The target was the EndoU nuclease of Pseudarcicella hirudinis, possibly a single domain of it.

Target sequence: MEHIVSGHMNGGSRVSSLKSLFPDYMSERQVNSAIRNAYKNVTEKLQTQGDRILLRGTTDSGLNIEMWLNTNTKTIETAYPIY

Starting antibody Fv, with heavy and light chains each numbered sequentially: VH: QVQLQESGPGLVAPSQSLSITCTVSGFSLTSGHVNWVRQPPGKGLEWLGMIIADGETSYNSALKSRLSISKDNSKSQVFLKMNSLHTDDTARYYCARLIRNIMDYWGQGTTVTVSS VL: DIVLTQSPASLSASVGETVTITCRASGNMFFPLAWYQQKQGKSPQLLVYYASNLADGVPSRFSGSGSGTQYSLKINSLQPDDFGSYYCQHMVYPRTFGGGTKLEIK

Predicted complex (target, then binder):
């Protein structure tokens, strides 16, 4: 869990690049926290495309987040809010 | 029964401001989201921005300095304002409902011509 | 920002042919991509979402595919009702549309 979501995303440029997909008021730390929270609360597996799985989870505050999990690298390659 | 309908000024002079109203029915603006898209004559679609249910907005970065989107939940209306008009802003303007990141219902659009 | 480049810009085809329209992203796009159809004088209508899912009521002769930076819309057994313009769109910010492909039926 921790490795899948927070490894490269916490200290890497990946979280920085994903921030632009989230509301401007959210800090990089808040974005990372929201993604981790939504991943813990995954409610749907929407689609599989090769080694990638589209997941949907909801943060405790009610923000819906879609995440593309790469099953080979066991990392979240992208995440964005869904409205 | 979801419907959206745009109402705008038709003809506007350059350097003036454009105001368009999107009136919605069949869903609530307290739980639904609305996008604005325009299409210049004979050209493609351009996303302008959106307002989500809780009132947060997002804009096309190239147009952000000239755009403002707001709403009145009780009147079921969404408003687009664009300042400092150019003749290149001549287009058909659409509002569309966003749900699950899909624009599933569109208004008929309203044509705005920017001309002196 | 991500730029979506569609090709061809226009094409003509006969009823019964199979056509393919492409959409290329300027950057990595592991995001959902949508396709819209706009018939002459009408508002756009959703055809495909998440690259490959058909919207309700869309005939099975339409199909979407692709991932990363390369996406395609295929129309098998072209019908007269299919003429119009087709747009790809990035489904999340910056929600950019492609430049469009005009399909004319002979």
């Amino acid at each position: 869990m921790e490795h899948i979501v927070s490894g490269h995303m916490n200290g890497g440029s990946r979280v920085s690049s994903l921030k632009s997909l989230f509301p401007d008021y959210m800090s990089e730390r808040q974005v990372n926290s929201a993604i981790r929270n939504a991943y813990k609360n995954v409610t749907e597996k929407l689609q599989t495309q090769g080694d990638r799985i589209l997941l949907r989870g909801t943060t405790d505050s009610g923000l819906n987040i879609e995440m593309w999990l790469n099953t080979n690298t066991k990392t979240i390659e992208t995440a964005y809010p869904i409205y | 029964q979801v419907q959206l309908q745009e109402s705008g000024p038709g003809l506007v002079a350059p350097s003036q401001s454009l105001s368009i109203t999107c009136t919605v029915s069949g869903f609530s603006l307290t739980s639904g989201h609305v996008n604005w898209v325009r299409q210049p004559p004979g050209k493609g679609l351009e996303w302008l921005g959106m307002i989500i249910a809780d009132g947060e907005t997002s804009y096309n970065s190239a147009l952000k300095s000239r755009l403002s989107i707001s709403k009145d939940n009780s009147k079921s209306q969404v408003f687009l304002k664009m300042n400092s008009l150019h003749t290149d802003d001549t287009a058909r303007y659409y509002c569309a409902r966003l749900i699950r990141n899909i624009m599933d219902y569109w208004g008929q659009g309203t044509t705005v011509t920017v001309s002196s | 920002d991500i730029v979506l480049t569609q090709s061809p810009a226009s094409l003509s085809a006969s009823v019964g042919e199979t056509v393919t329209i492409t959409c290329r992203a300027s950057g990595n796009m592991f995001f959902p991509l949508a396709w819209y159809q706009q018939k002459q004088g009408k508002s756009p209508q959703l055809l495909v979402y998440y690259a490959s899912n058909l919207a309700d009521g869309v005939p099975s002769r339409f199909s979407g595919s692709g991932s990363g930076t390369q996406y395609s819309l295929k129309i098998n057994s072209l019908q007269p009702d299919d003429f119009g313009s087709y747009y790809c769109q990035h489904m999340v910010y910056p929600r950019t549309f492609g430049g469009g492909t005009k399909l004319e039926i002979k």

All structures and binding effects described here were computed rather than measured.

## Candidate 1

The first candidate combined heavy E56D, heavy R100N and light F30Y. Heavy Glu56 had grazed target Tyr25, and light Phe30 had contacted target Trp68 and Thr78. Heavy Arg100 had packed against target Ile82 and shared a backbone hydrogen bond with Tyr83, close to the target's like-charged Arg56. Predicted binding was on par with the parent sequence, which was retained. Heavy Asn100 kept its contacts without the repulsion, light Tyr30 lay against target Glu77 and Thr78 but lacked a backbone bond to Trp68, and heavy Asp56 made no lasting contact. Gains and losses may have cancelled.

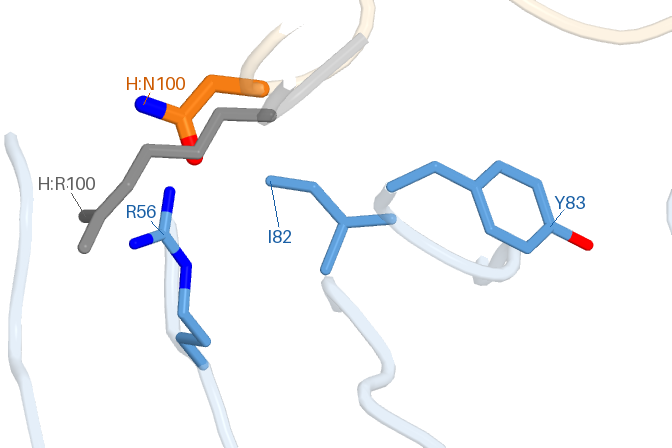
Heavy R100N, with the old side chain in gray, the new one in orange, and target Arg56, Ile82 and Tyr83 in blue. Here and below, any dashes link polar atoms that lie close in one sampled model; the discussion ignores those that don't recur across predictions.

## Candidate 2

Heavy I52F was joined by light F30Y and F31N. Heavy Ile52 had rested on target Tyr83, light Phe30 had contacted target Trp68 and Thr78, and light Phe31 had brushed the same tryptophan. The predicted effect on binding was strongly unfavorable, and the mutations were dropped. The complex could not be modelled reliably, so no contacts explained the loss.

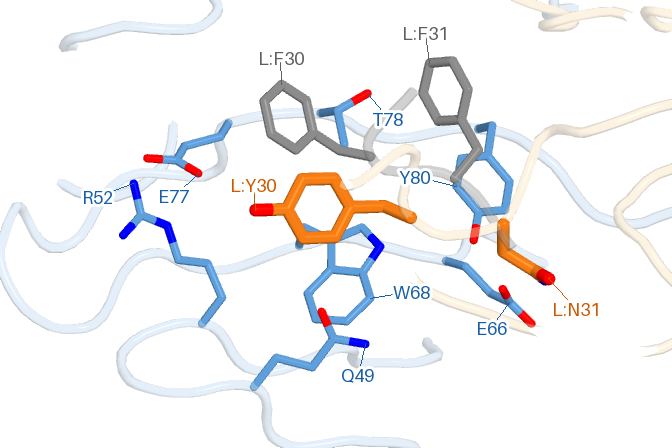
Light F30Y and F31N beside target Gln49, Trp68, Glu77 and Thr78.

## Candidate 3

Heavy I99D and R100H altered CDR-H3, where Ile99 had skimmed target Tyr83 and heavy Arg100 had engaged target Ile82 and Tyr83 near Arg56. The modelled interface was plausibly more stable, and this candidate became the parent sequence. Both new residues preserved the old contacts, but the largely neutral histidine no longer set a positive charge beside target Arg56. That relief probably helped, although its failure to improve candidate 1 left room for a contribution from the aspartate.

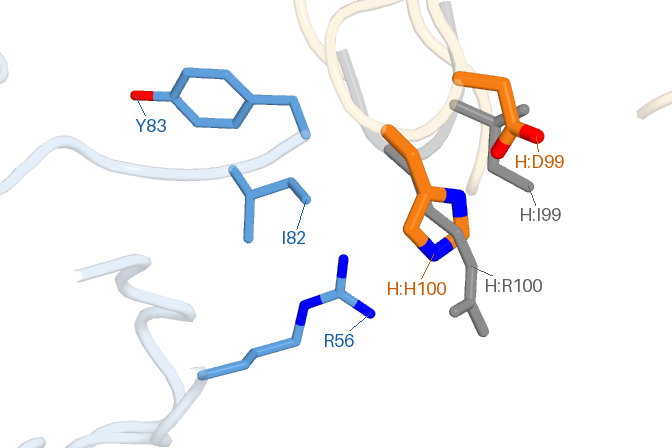
Heavy R100H and I99D beside target Arg56, Ile82 and Tyr83.

## Candidate 4

Heavy E56D shortened a side chain lying against target Tyr25, and light N53T replaced one hydrogen-bonded to target Gln47. The pair seemed to leave predicted affinity intact and was not adopted. The threonine kept the bond, while the aspartate only grazed target Tyr25. New packing between light Val92 and target Leu21 may have compensated.

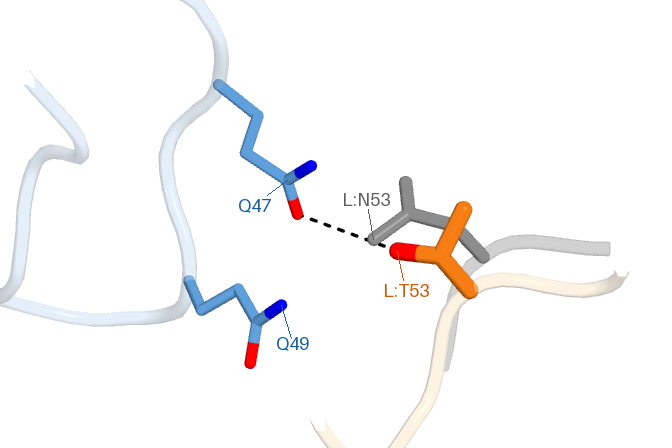
Light N53T beside target Gln47 and Gln49.

## Candidate 5

Heavy I52P changed a neighbor of target Tyr83, and light P32L and V92K changed two neighbors of target Tyr80. In essence, the mutations pushed predicted binding downward, and they were discarded. All three contacts persisted, leaving the cause unclear. Backbone strain from proline or the cost of partly burying lysine could have contributed.

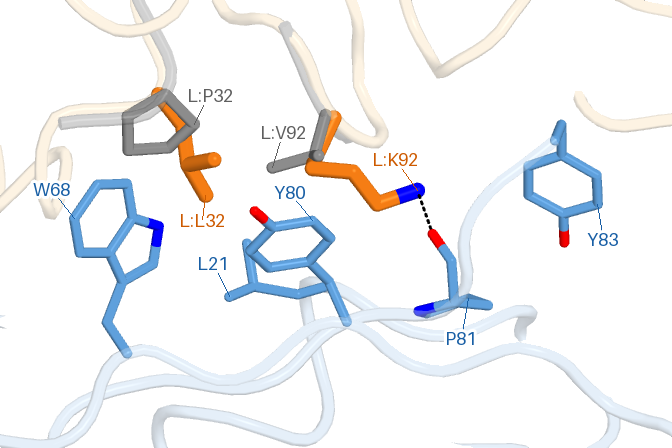
Light V92K and P32L beside target Leu21, Trp68 and Tyr80.

## Candidate 6

Light F31L and Y50H came next. Light Phe31 had packed against target Gln49 and Trp68, while light Tyr50 had touched target Leu54 and hydrogen-bonded to Gln49 and Glu66. The binder was predicted to be about as tight as the parent sequence, which stayed. Histidine preserved the tyrosine's contacts and added a backbone bond to target Gln47, although light Asn53 lost its bond there and heavy Asn101 left target Ile82. Light Leu31 disengaged, but light Phe30 now covered target Trp68, perhaps evening the balance.

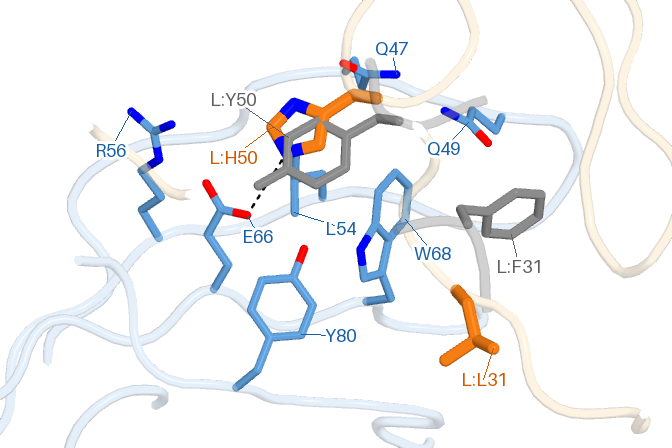
Light Y50H and F31L beside target Gln47, Gln49, Leu54, Glu66 and Trp68.

## Candidate 7

This candidate carried heavy N101D with light F30E and Y50Q. Heavy Asn101 had hydrogen-bonded to the backbone of target Pro81 and Tyr83 and touched Ile82. Light Phe30 had lain against target Glu77 and Thr78, and light Tyr50 had engaged target Gln49, Leu54 and Glu66. The computed verdict on binding was strongly unfavorable, and nothing was kept. No dependable structure emerged, but chemistry suggested two liabilities: an aspartate side chain cannot donate hydrogen bonds to backbone carbonyls, and the new glutamate would face target Glu77.

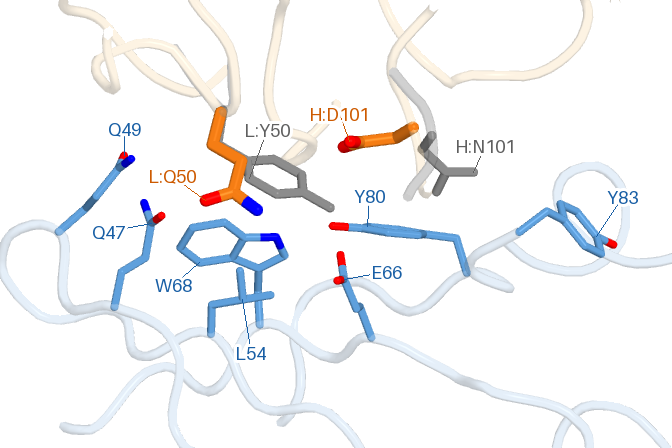
Light Y50Q and heavy N101D, laid onto the parent's pose, beside target Gln49, Leu54, Glu66 and Tyr83.

## Candidate 8

Heavy I52L accompanied light F30L and Y50A. On the target, the isoleucine had touched Tyr83, the phenylalanine Glu77 and Thr78, and the tyrosine Gln49, Leu54 and Glu66. The modelled interface was plausibly much less stable, so the parent sequence stood. The leucines still reached target Tyr83 and Thr78, respectively, but alanine made no lasting contact, the binder shifted, and light Asn53 lost target Gln47. Removing a large polar ring may have cost the light chain a support, though no variant isolated that mutation.

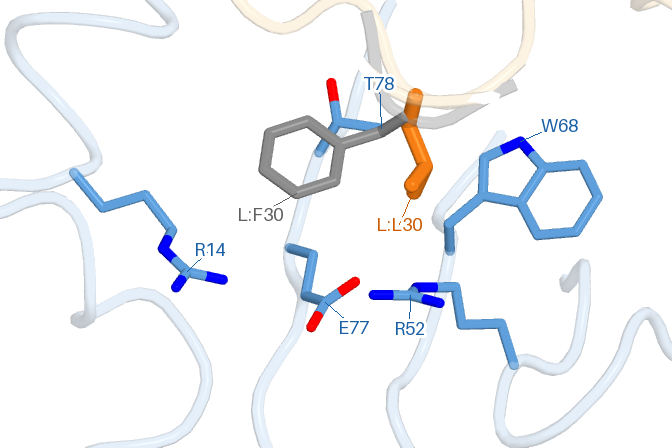
Light F30L beside target Trp68, Glu77 and Thr78.

## Candidate 9

Heavy S58G and H100N were combined with light P32Q. Heavy Ser58 had lacked a steady partner, heavy His100 had engaged target Ile82 and Tyr83, and light Pro32 had rested on target Tyr80. The set seemed to enhance predicted affinity and was carried forward. Light Gln32 both packed against and hydrogen-bonded to target Tyr80, light Tyr93 gained target Leu21 and Phe22, and light Phe30 gained target Trp68. Heavy Gly58 grazed target Asp24, while heavy Asn100 kept only its backbone bond. The additions apparently outweighed the light chain's lost contacts with target Gln47, Leu54 and Glu66.

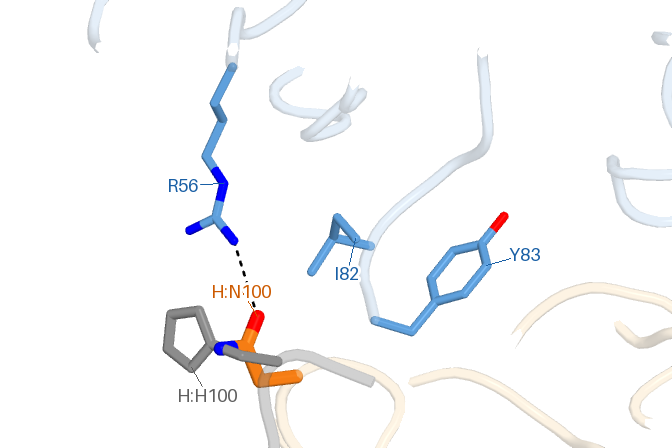
Heavy H100N beside target Arg56, Ile82 and Tyr83.

## Candidate 10

Heavy Y59F altered a residue brushing target Asp24, and light V92A trimmed one lying against target Tyr80. Overall, they moved predicted binding nowhere and were not retained. The phenylalanine made no steady contact, but alanine still reached target Tyr80, suggesting that this contact required little bulk.

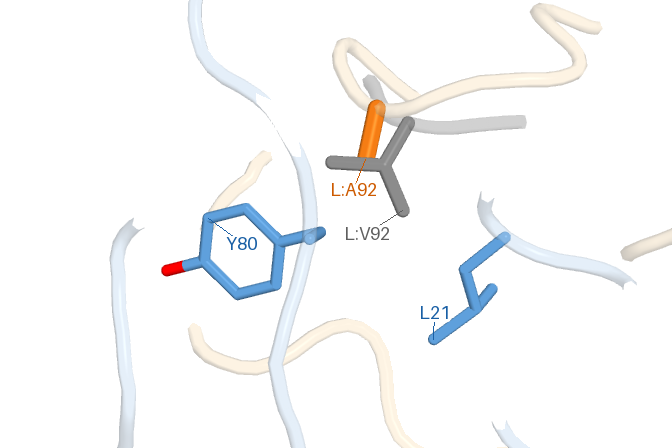
Light V92A beside target Leu21 and Tyr80.

## Candidate 11

Heavy N100R was paired with light Q32L. The asparagine had shared a backbone bond with target Tyr83, and the glutamine had packed against and hydrogen-bonded to target Tyr80. The binder was predicted to be far looser than the parent sequence and was set aside. The backbone bond and packing survived, but leucine could not supply the side-chain hydrogen bond. That loss probably mattered; the restored positive charge may also have, although no close approach to target Arg56 was seen.

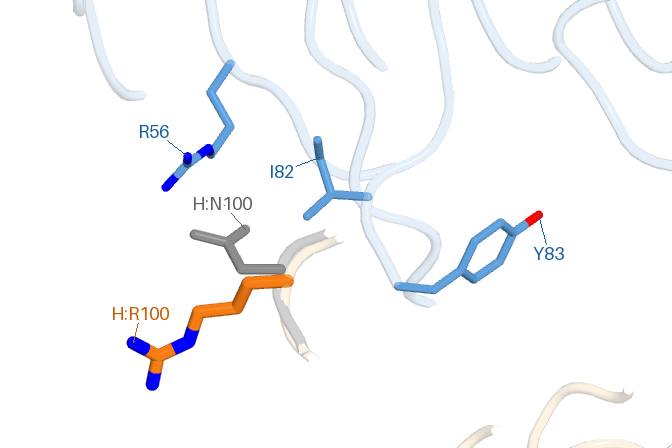
Heavy N100R beside target Arg56, Ile82 and Tyr83.

## Candidate 12

The next mutations were heavy D99N and light F30Y. The aspartate had skimmed target Tyr83, and the phenylalanine had covered target Trp68, Glu77 and Thr78. The computed effect on binding was favorable, and both entered the parent sequence. Heavy Asn99 remained peripheral, whereas light Tyr30 kept the packing and added a hydrogen bond to target Glu77. This bond, absent when the same tyrosine appeared in candidate 1, was a plausible contributor, though the two mutations were not separated.

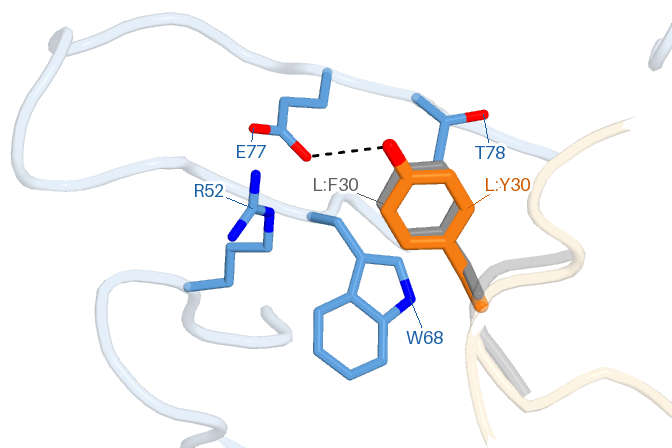
Light F30Y beside target Arg52, Trp68, Glu77 and Thr78.

## Candidate 13

Heavy T57R, N99Q and N101F were introduced together. Heavy Thr57 had grazed target Pro23 and Tyr25, heavy Asn99 had grazed target Tyr83, and heavy Asn101 had bonded to the target backbone on either side of Ile82. The predicted interface was plausibly far less stable, and the candidate was rejected. The binder could not be placed with confidence. As in candidate 7, losing the amide of heavy Asn101 was a reasonable suspect.

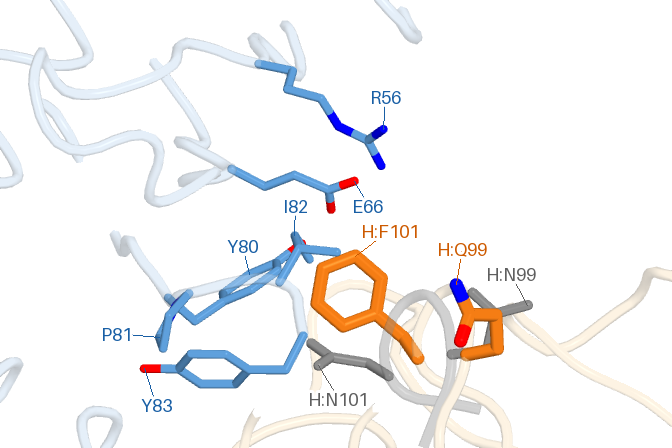
Heavy N101F and N99Q, laid onto the parent's pose, beside target Pro81, Ile82 and Tyr83.

## Candidate 14

Heavy N100Q lengthened a residue contacting target Ile82 and Tyr83, while light Y30A removed the ring engaging target Trp68, Glu77 and Thr78. The pair seemed to diminish predicted affinity and was dropped. Heavy Gln100 kept its backbone bond and traded packing for a hydrogen bond to target Arg56. Light Ala30 touched only target Trp68, so the tyrosine's lost packing and hydrogen bond likely outweighed any gain.

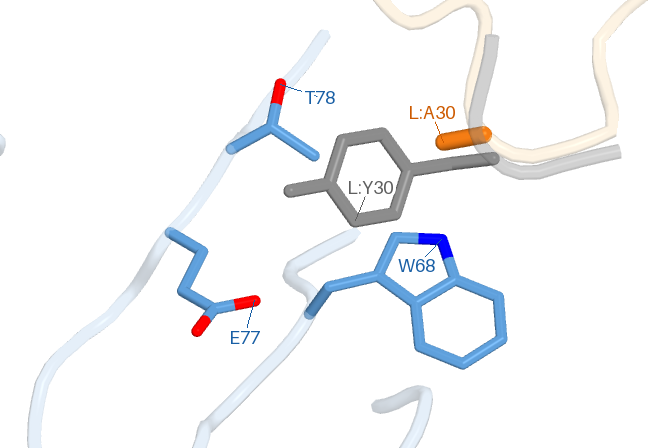
Light Y30A beside target Trp68, Glu77 and Thr78.

## Candidate 15

Light Y30F, F31N and Q32L changed consecutive CDR-L1 residues. On the target, the tyrosine had engaged Trp68, Glu77 and Thr78, the phenylalanine Gln49 and Trp68, and the glutamine Tyr80. In short, the mutations drove predicted binding downward, and the parent sequence remained. The loop kept its packing against target Thr78 and Tyr80, but the hydrogen bonds to Glu77 and Tyr80 vanished and light Asn31 disengaged. A new contact between light Tyr93 and target Asp24 apparently could not compensate.

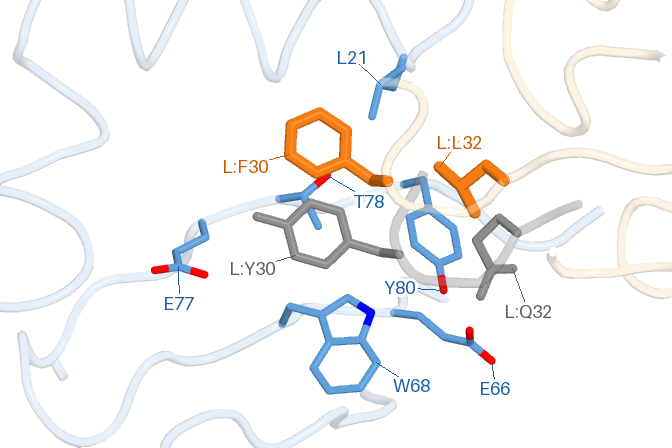
Light Y30F and Q32L beside target Trp68, Glu77, Thr78 and Tyr80.

## Candidate 16

Heavy M50L was combined with light Y30F and Y93F. Heavy Met50 had touched target Pro23 and Tyr83, light Tyr30 had engaged target Trp68, Glu77 and Thr78, and light Tyr93 had lain along target Leu21, Phe22 and Pro23. Predicted binding was much looser than for the parent sequence, which was kept. Heavy Leu50 lost contact, light Phe93 merely brushed target Ser20 and Leu21, and light Phe30 bonded through its backbone to target Trp68 but no longer to Glu77. The binder shifted, restoring the hydrogen bonds of light Tyr50 but breaking that of light Gln32 and the salt bridge between heavy Lys64 and target Asp24. These conservative mutations may together have removed packing that set the binder's orientation.

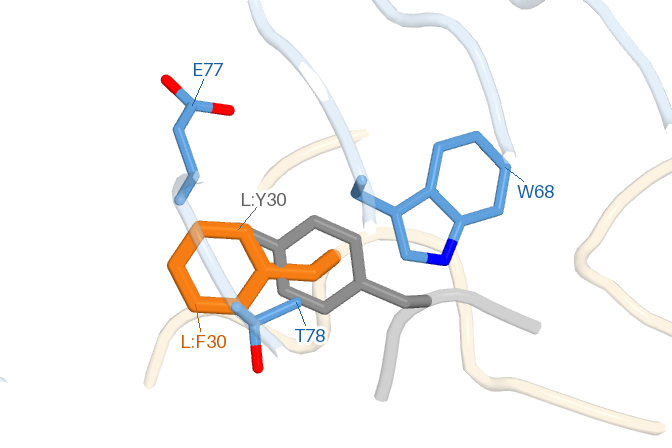
Light Y30F beside target Trp68, Glu77 and Thr78.

## Candidate 17

Light Q32N shortened the amide bonded to target Tyr80, and light V92M enlarged a residue touching target Leu21 and Tyr80. The predicted effect on binding was neutral, and neither was adopted. Asparagine preserved the hydrogen bond and both residues still packed against target Tyr80, perhaps explaining why some lost packing at target Leu21, Pro23 and Glu77 was tolerated.

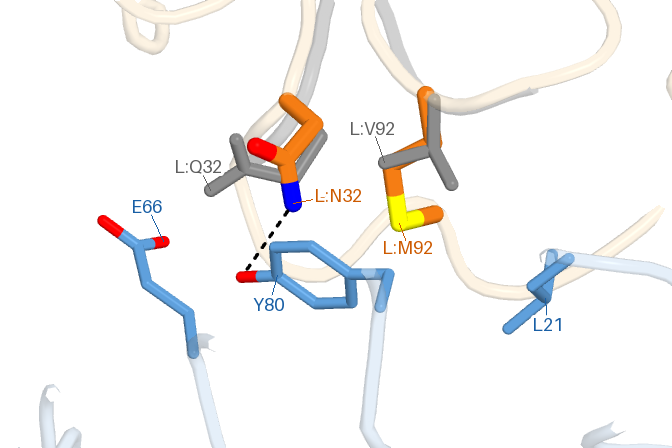
Light Q32N and V92M beside target Leu21, Glu66 and Tyr80.

## The resulting design

Candidate 12 was the best overall, with predicted binding far better than at the start. It carried heavy S58G, I99N and R100N, and light F30Y and P32Q.

Final sequence: VH: QVQLQESGPGLVAPSQSLSITCTVSGFSLTSGHVNWVRQPPGKGLEWLGMIIADGETGYNSALKSRLSISKDNSKSQVFLKMNSLHTDDTARYYCARLNNNIMDYWGQGTTVTVSS VL: DIVLTQSPASLSASVGETVTITCRASGNMYFQLAWYQQKQGKSPQLLVYYASNLADGVPSRFSGSGSGTQYSLKINSLQPDDFGSYYCQHMVYPRTFGGGTKLEIK

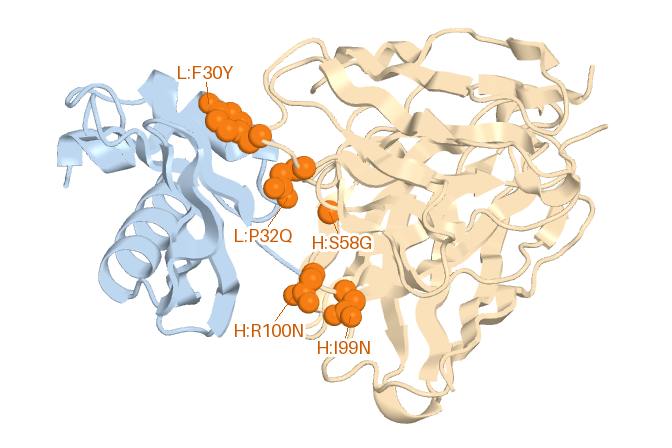
The final complex, with the target in pale blue, the binder in pale orange, and side chains differing from the start as orange spheres.

The predictions favored a binder that gripped the target's C-terminal stretch, Tyr80 to Tyr83. Heavy His33, Met50, Ile52 and Leu98 surrounded target Tyr83, the amide of heavy Asn101 bonded to the adjoining backbone, and an uncharged residue suited heavy position 100, near target Arg56. On the light chain, the models preferred packing combined with hydrogen bonding: glutamine or asparagine at position 32 for target Tyr80, and tyrosine at position 30 for target Trp68, Glu77 and Thr78. The rings of light Phe31 and Tyr93 and the salt bridge from heavy Lys64 to target Asp24 supported this core, while light position 92 accepted nonpolar side chains of several sizes.

Because mutations always came in groups, individual liabilities remained inferences. With that caveat, the predictions argued against replacing heavy Asn101 or Ile52, restoring heavy Arg100, or altering heavy Met50 and light Tyr93 together. On the light chain, they disfavored leucine at position 32, a small or acidic residue at 30, lysine at 92, and loss of the polar ring at 50.